# Minibinder variants against a NusA-like transcription termination factor

A helical leucine, with binder side chains gathered around it, marked the centre of this site. The target was a NusA-like transcription termination signal-binding factor from unclassified Diapherotrites, possibly a single domain of it. All structures and binding outcomes here came from computation rather than measurement.

Target sequence: MKISNEEILLINALQNFSGVTARDCIISTKNILFVVNEKDVGNAIGKKGEKINKLKQKLKKNIEIYGYTEKPENFIKNSLREIKINEITEQDNEGKKIFYLNLDSENKRKIFTQTGKLKKIKELLKRNYKIDDIKIK

Starting minibinder: GREALEAAVDELYSQYPPERALNAHMVLQMFVQNPQMGRALFKELSPEERKFLRELARLFLDFARKEGLSKDELETLQLQFYFAQRDKVERARQ

This is the structural model for those sequences.
Amino acid sequence: MKISNEEILLINALQNFSGVTARDCIISTKNILFVVNEKDVGNAIGKKGEKINKLKQKLKKNIEIYGYTEKPENFIKNSLREIKINEITEQDNEGKKIFYLNLDSENKRKIFTQTGKLKKIKELLKRNYKIDDIKIK
Amino acid sequence: GREALEAAVDELYSQYPPERALNAHMVLQMFVQNPQMGRALFKELSPEERKFLRELARLFLDFARKEGLSKDELETLQLQFYFAQRDKVERARQ
Repeated sequence: MKISNEEILLINALQNFSGVTARDCIISTKNILFVVNEKDVGNAIGKKGEKINKLKQKLKKNIEIYGYTEKPENFIKNSLREIKINEITEQDNEGKKIFYLNLDSENKRKIFTQTGKLKKIKELLKRNYKIDDIKIK
Repeated sequence: GREALEAAVDELYSQYPPERALNAHMVLQMFVQNPQMGRALFKELSPEERKFLRELARLFLDFARKEGLSKDELETLQLQFYFAQRDKVERARQ
């Protein structure tokens, strides 16, 4: 995982603003994504979102906080709280690690309205857990 | 005030290739956040980028003195301006 000098600037800004040191940061045109330890998510966001909303206003960027967990299954579940996941299975095919999410029809429809968030989660899984993809079954 | 600073920073940026100006601005920000890392990155700047950095620093420091900004407020202001300019450069490339 490689963190750019720009991303280091943002990690430092989050630390100064919230006291939380992020593990990873991704900058896109509209968004800044921070990965912090799950235990620190509340501190980074602040009560009722006060800290993160203030940082968003100061940087004029949308900011999202994701919580790192030791097990990637928990990262997925925590990042998709509105989605009921019946089972997560792993398949290693030709050196590529793929997680399969078992969802009922209702939750398949829900997750496919969130394609942007799913794309972000896939990228974070690759960067922080070396998981190449997630697929819905 | 702030509008005059915005105009001055835009004018300074217009005198340099955008990518070099952004790079020098990023190094200026790093000086404030982590001086050791800022010094290391400064050594890799071209003379042109160093000149831009010094001129930009003067604009922010003059503003901070006139407005009575704390160190943290100046640090945040410089970062806000960095991303404003970065966004302008990104939009112009599309």

That leucine, target Leu9, met binder helix 2. Binder helix 5 reached target Glu6, Leu10, Asn16 and the stretch from Lys58 to Lys61. Every substitution was in the binder, and each variant was compared with its parent, the best design up to then.

## 1. p.Glu75Met + p.Phe83Trp

This pair reduced predicted binding. In helix 5, Glu75 had hydrogen-bonded to target Asn16, while Phe83 lay against target Leu10 and Lys61. The variant could not be placed reliably. Methionine may have sacrificed the bond, or tryptophan may have been too bulky.

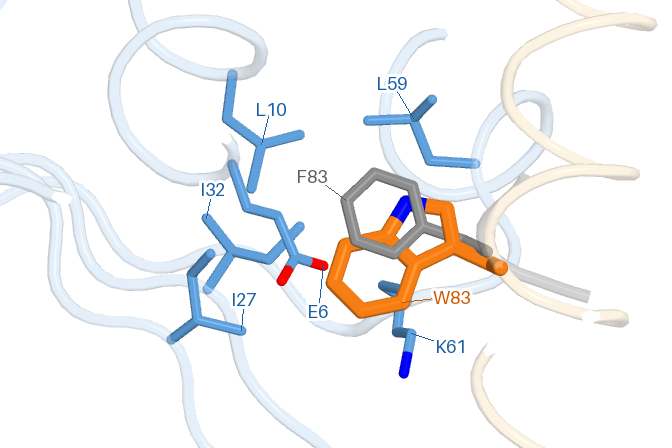
The p.Phe83Trp substitution near target Leu10, Leu59 and Lys61, with the old side chain gray, the new one orange and target residues blue. In every panel, a dashed line is a polar contact in that particular model; the text goes by what most predictions agree on, which may be fewer bonds.

## 2. p.Lys43Glu

The charge reversal was predicted to be harmful. Lys43, in helix 3, had no consistent contact with the target, yet the variant's placement became uncertain. The contacts did not explain this.

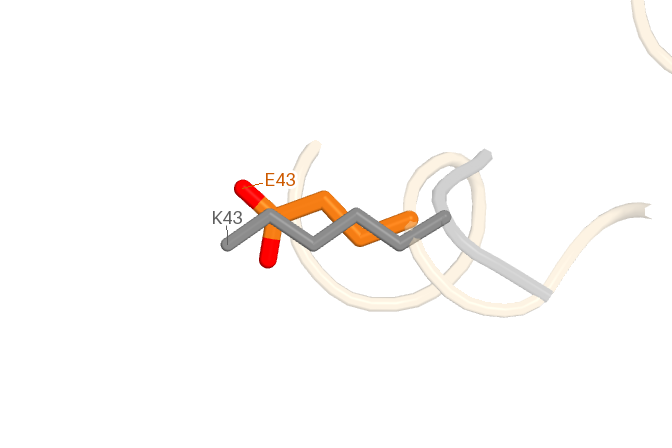
The p.Lys43Glu substitution, with no target residue near enough to draw.

## 3. p.Glu11Lys

Predicted binding was essentially unchanged, and the parent was kept. Neither side chain at this helix 1 position steadily touched the target, which probably left room for either charge.

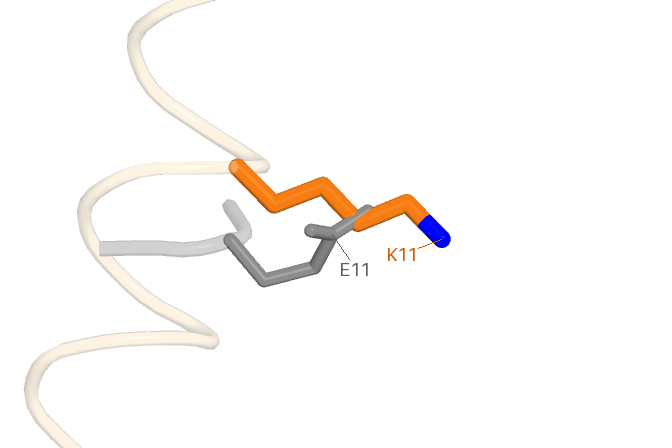
The p.Glu11Lys substitution, with no target residue in drawing range.

## 4. p.Gln80Trp

Tryptophan here was predicted to weaken binding. Gln80, in helix 5, had rested against target Lys58 and hydrogen-bonded to its backbone. No dependable complex emerged, perhaps because a rigid indole could not reproduce the fit of a flexible amide.

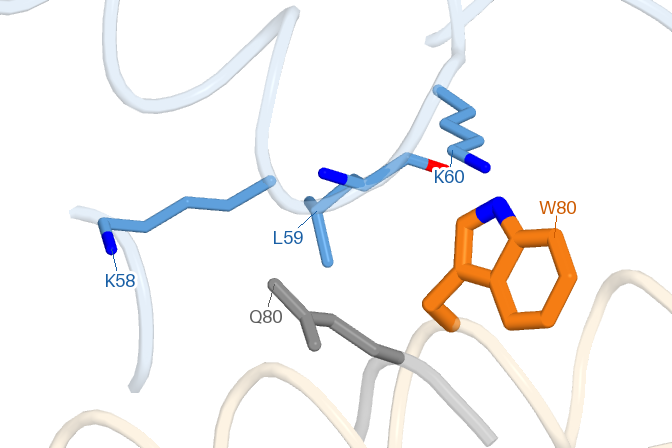
The p.Gln80Trp substitution beside target Lys58, Leu59 and Lys60.

## 5. p.Leu79Lys + p.Asp87Trp

The modelled interface deteriorated. Leu79 had made a nonpolar contact with target Leu59, and Asp87 a salt bridge with target Lys61. The new binding mode was unclear, but a charge against leucine and a missing acid were both plausible costs.

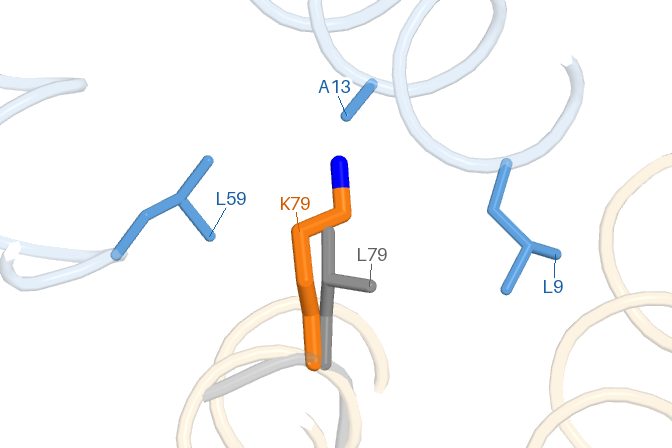
The p.Leu79Lys substitution, overlaid on the parent's pose, near target Leu9, Ala13 and Leu59.

## 6. p.Gln78Leu + p.Phe83Leu

Predicted binding was greatly improved, making this the new parent. Position 78 had no steady target contact before or after. Leu83 kept phenylalanine's contact with target Lys61 but exchanged target Leu10 for Leu59. Nearby, binder Leu79 gained target Leu10, Gln80 reached target Lys60, and Arg86 met target Ile27.

The smaller side chain may have let helix 5 settle more snugly, although Leu78 could also have helped by stabilizing the helix.

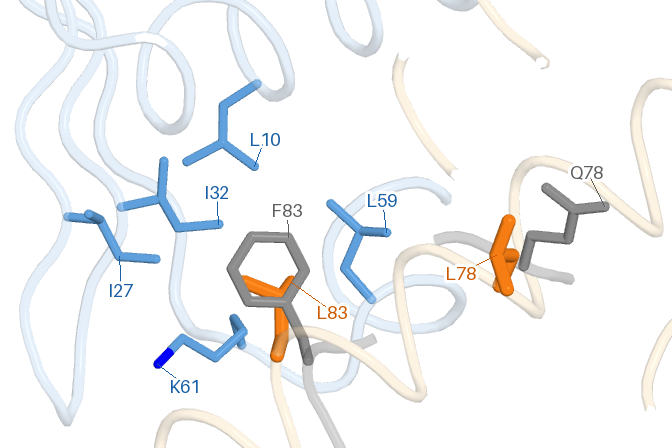
The p.Phe83Leu and p.Gln78Leu substitutions, with target Leu10, Ile27, Ile32, Leu59 and Lys61.

## 7. p.Arg86Asn + p.Asp87Asn

Together these were predicted to be severely damaging. Arg86 had formed a salt bridge with target Glu6 and leaned on target Ile27, while Asp87 paired with target Lys61. Neutral asparagines could preserve neither charge pair, which may be why no convincing arrangement was found.

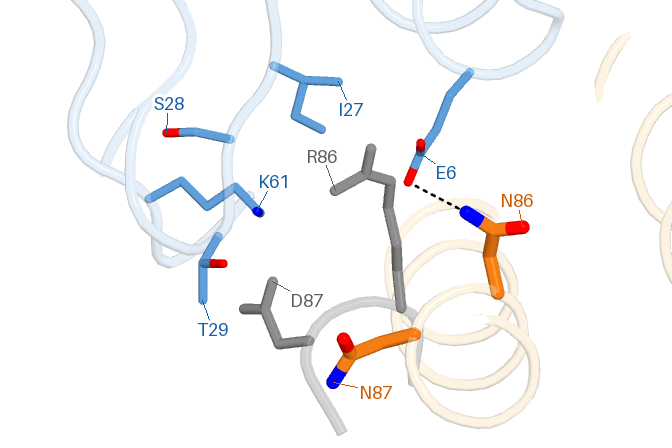
The p.Arg86Asn and p.Asp87Asn substitutions near target Glu6, Ile27 and Lys61.

## 8. p.Gln80Glu + p.Tyr82His + p.Asp87Asn

Predicted binding fell sharply, and the variant's position was left unresolved. Glutamate could not donate Gln80's hydrogen bond to the target Lys58 backbone. Histidine might have fallen short of target Glu6, the hydrogen-bond partner of Tyr82, and Asn87 lacked the charge for target Lys61. Any of these could have mattered.

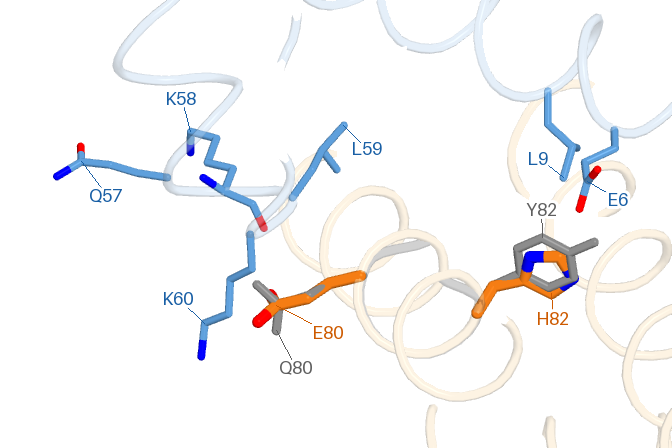
The p.Gln80Glu and p.Tyr82His substitutions, superimposed on the parent's pose, near target Glu6, Leu9, Lys58 and Lys60.

## 9. p.Arg86Trp + p.Asp87Tyr

The two aromatics were predicted to be very harmful. They displaced the partners of target Glu6 and Lys61, and the complex could not be modelled with confidence. Large rings apparently made up for the missing charges no better than small amides had.

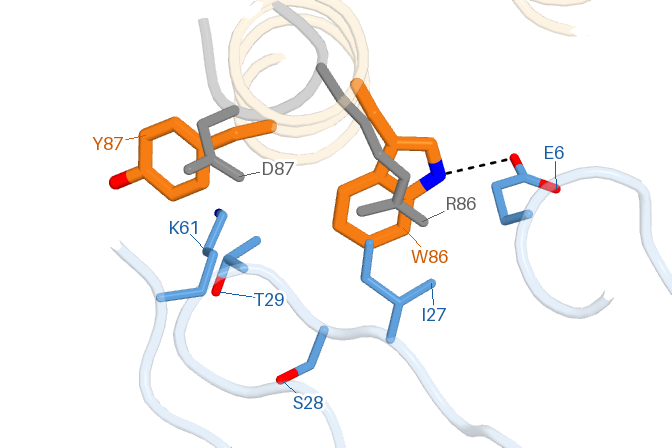
The p.Arg86Trp and p.Asp87Tyr substitutions near target Glu6, Ile27 and Lys61.

## 10. p.Leu79Gly + p.Asp87Asn

Here the modelled interface deteriorated badly, leaving no trustworthy pose. Leu79 had covered target Leu10 and Leu59. Glycine offered no side chain and tends to loosen helices, but its effect could not be separated from losing the salt bridge to target Lys61.

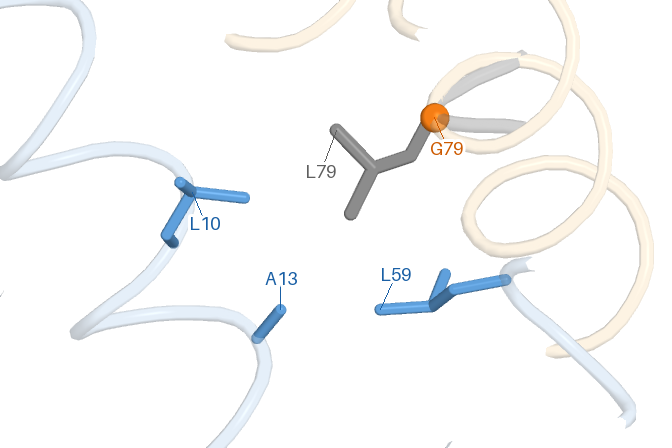
The p.Leu79Gly substitution, laid over the parent's pose, with target Leu10, Ala13 and Leu59.

## 11. p.Gln33Ser + p.Gln80Lys + p.Arg86Val

This combination was predicted to weaken binding substantially. Gln33, in helix 2, had hydrogen-bonded to target Asn12 and the Leu9 backbone, a long reach for serine. Lys80 put a positive charge where glutamine had met target Lys58 and Lys60, and Val86 could not pair with target Glu6. With the docking uncertain, these remained possible explanations only.

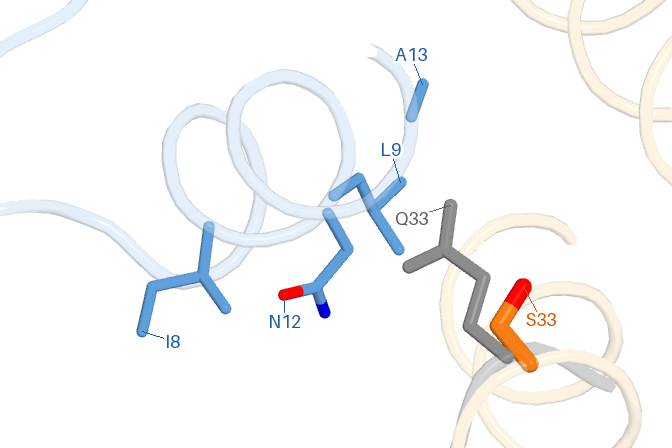
The p.Gln33Ser substitution, overlaid on the parent's pose, near target Ile8, Leu9, Asn12 and Ala13.

## 12. p.Asp10Ala

Alanine was predicted to be helpful and was carried forward. Binder position 10, in helix 1, made no lasting target contact in either form. Alanine favors helices more than aspartate does, so the benefit may have come through the binder's fold.

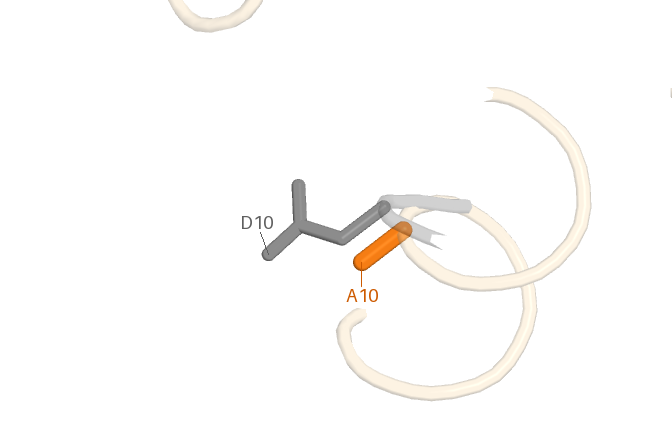
The p.Asp10Ala substitution, with no target residue close enough to show.

## 13. p.Met37Gln + p.Leu61Lys

Predicted binding was improved, and both substitutions entered the parent. Met37, in helix 3, had lain against target Ile8, whereas glutamine only grazed target Ile8 and Asn12. Binder position 61, in helix 4, had no steady target contact with either residue. The contacts offered no clear reason for the gain.

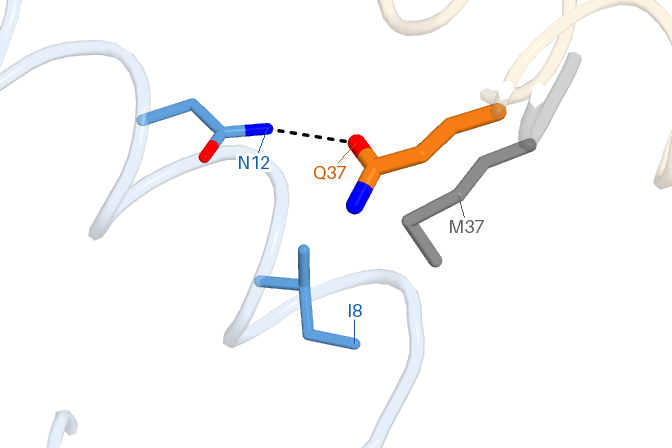
The p.Met37Gln substitution beside target Ile8 and Asn12.

## 14. p.Met26Asn + p.Leu83Tyr

A large loss of predicted binding followed. Met26, in helix 2, had covered target Asn5 and Leu9, and Leu83 had touched target Leu59. No reliable pose remained. Short, polar asparagine probably suited target Leu9 poorly, and tyrosine may have crowded position 83.

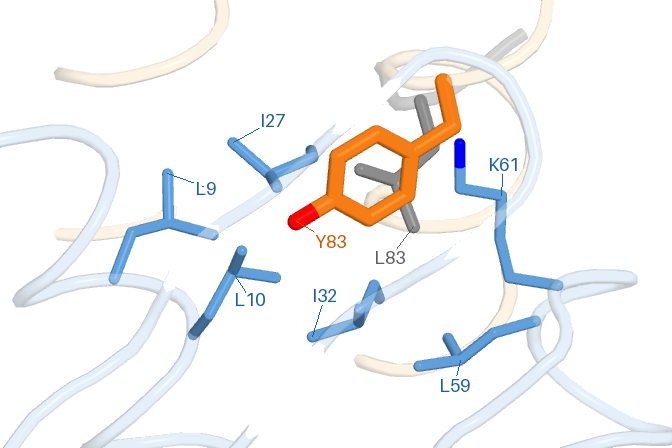
The p.Leu83Tyr substitution, superimposed on the parent's pose, near target Leu10, Ile27, Leu59 and Lys61.

## 15. p.Gln33Trp + p.Arg86Phe

These were predicted to be strongly damaging. Trp33 contacted target Leu9, Asn12 and Ala13 but lost glutamine's hydrogen bonds. Phe86 still touched target Glu6 and Ile27, without the salt bridge. Binder Leu41 also lost target Asn5, Leu79 lost target Leu10, and Gln80 lost target Leu59.

New polar links appeared, from binder Asn23 to target Asn5 and from binder Asp72 and Gln80 to target Lys58, but apparently did not compensate.

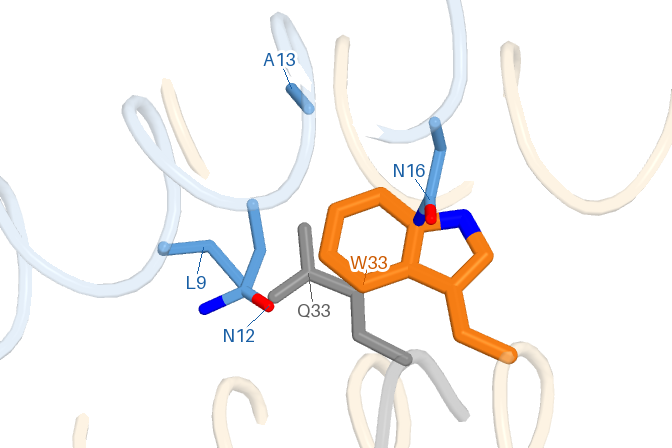
The p.Gln33Trp substitution among target Leu9, Asn12, Ala13 and Asn16.

## 16. p.Gln80Trp + p.Arg86Ile

Predicted binding was much reduced. Trp80 kept glutamine's contacts with target Leu59 and Lys60, but Ile86 merely brushed target Glu6, giving up the salt bridge and target Ile27. Tyr82 lost its hydrogen bond to target Glu6, while binder Leu41 and Leu79 lost target Asn5 and Leu10, respectively.

Leaving the target's acid without its polar partners was a likely cost, though Trp80 had also been unfavorable alone in an earlier parent.

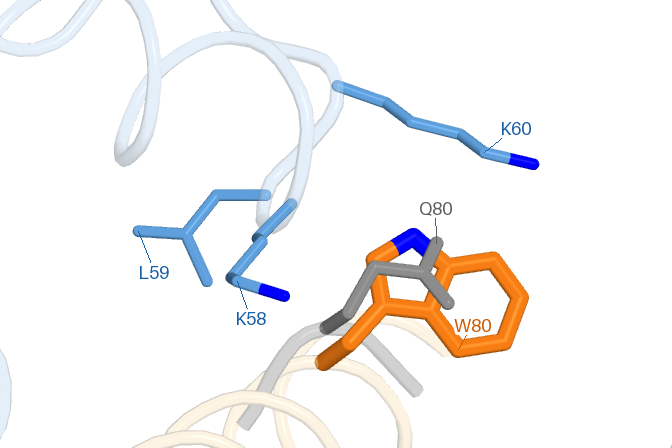
The p.Gln80Trp substitution next to target Lys58, Leu59 and Lys60.

## 17. p.Met30Phe + p.Leu41His + p.Glu75Tyr

This trio was predicted to be advantageous and became the parent. Phe30, in helix 2, kept methionine's contacts with target Ile8 and Leu9 and added target Asn5. His41, in helix 3, only skimmed that asparagine, which leucine had rested against.

Tyr75 gave up glutamate's bond to target Asn16. Instead it lay against target Asn12 and Ala13 and hydrogen-bonded to Asn12 and the Leu9 backbone. Binder Gln33 released those same bonding partners and bonded to target Asn16. Binder Asp72 also reached target Asn16, and Gln80 regained target Lys58. Tyrosine seemed to add nonpolar coverage while keeping the polar groups paired, but no substitution was tested alone.

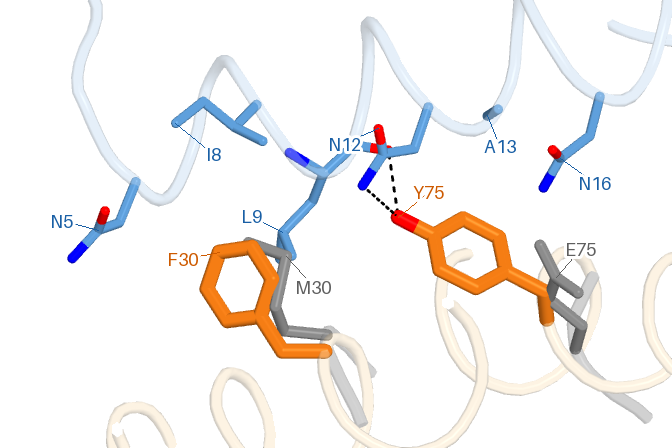
The p.Met30Phe and p.Glu75Tyr substitutions along target Asn5, Ile8, Leu9, Asn12, Ala13 and Asn16.

## 18. p.Leu79Lys + p.Leu83Tyr + p.Arg86Thr

The modelled interface deteriorated severely, with no credible placement. Leu79 had spanned target Leu9, Leu10 and Leu59, and Leu83 had met target Leu10, Leu59 and Lys61. Charge and bulk probably suited this leucine patch poorly, while threonine could not replace arginine's salt bridge to target Glu6.

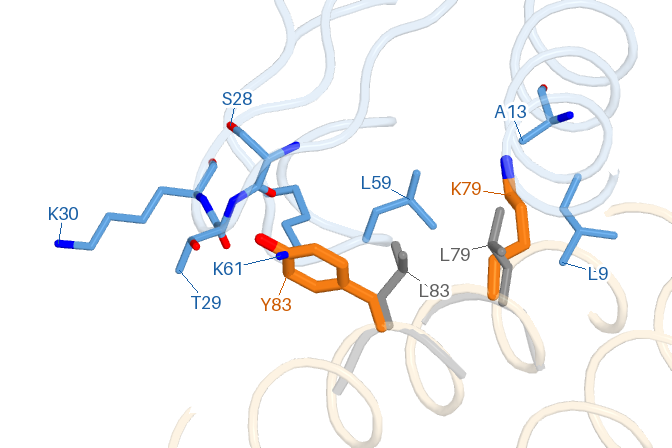
The p.Leu83Tyr and p.Leu79Lys substitutions, laid over the parent's pose, near target Leu9, Ala13, Leu59 and Lys61.

## What the predictions favored

Variant 17 was the best overall, with a confidently modelled interface and far better predicted binding than the start. It carried the substitutions from variants 6, 12, 13 and 17.

Final sequence: GREALEAAVAELYSQYPPERALNAHMVLQFFVQNPQQGRAHFKELSPEERKFLRELARLFKDFARKEGLSKDELYTLLLQFYLAQRDKVERARQ

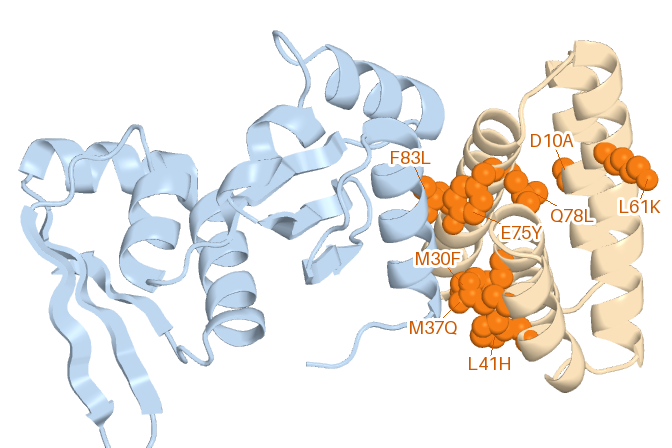
The final complex, with the target pale blue, the binder pale orange and side chains that differ from the start as orange spheres.

The predictions favored nonpolar cover for the target's leucines: binder Met26 and Phe30 over target Leu9, and binder Leu79 and Leu83 over target Leu10 and Leu59. Around that core they favored matched polar partners. Binder Tyr82 and Arg86 served target Glu6, Asp87 paired with target Lys61, Tyr75 and Gln33 bonded to target Asn12 and Asn16, and Gln80 lay along target Lys58 to Lys60.

Most of these preferences were inferred from combined substitutions. With that caution, the predictions argued against lysine or glycine at binder position 79, tryptophan at 80, large aromatics at 83, and removing the charges at 86 and 87.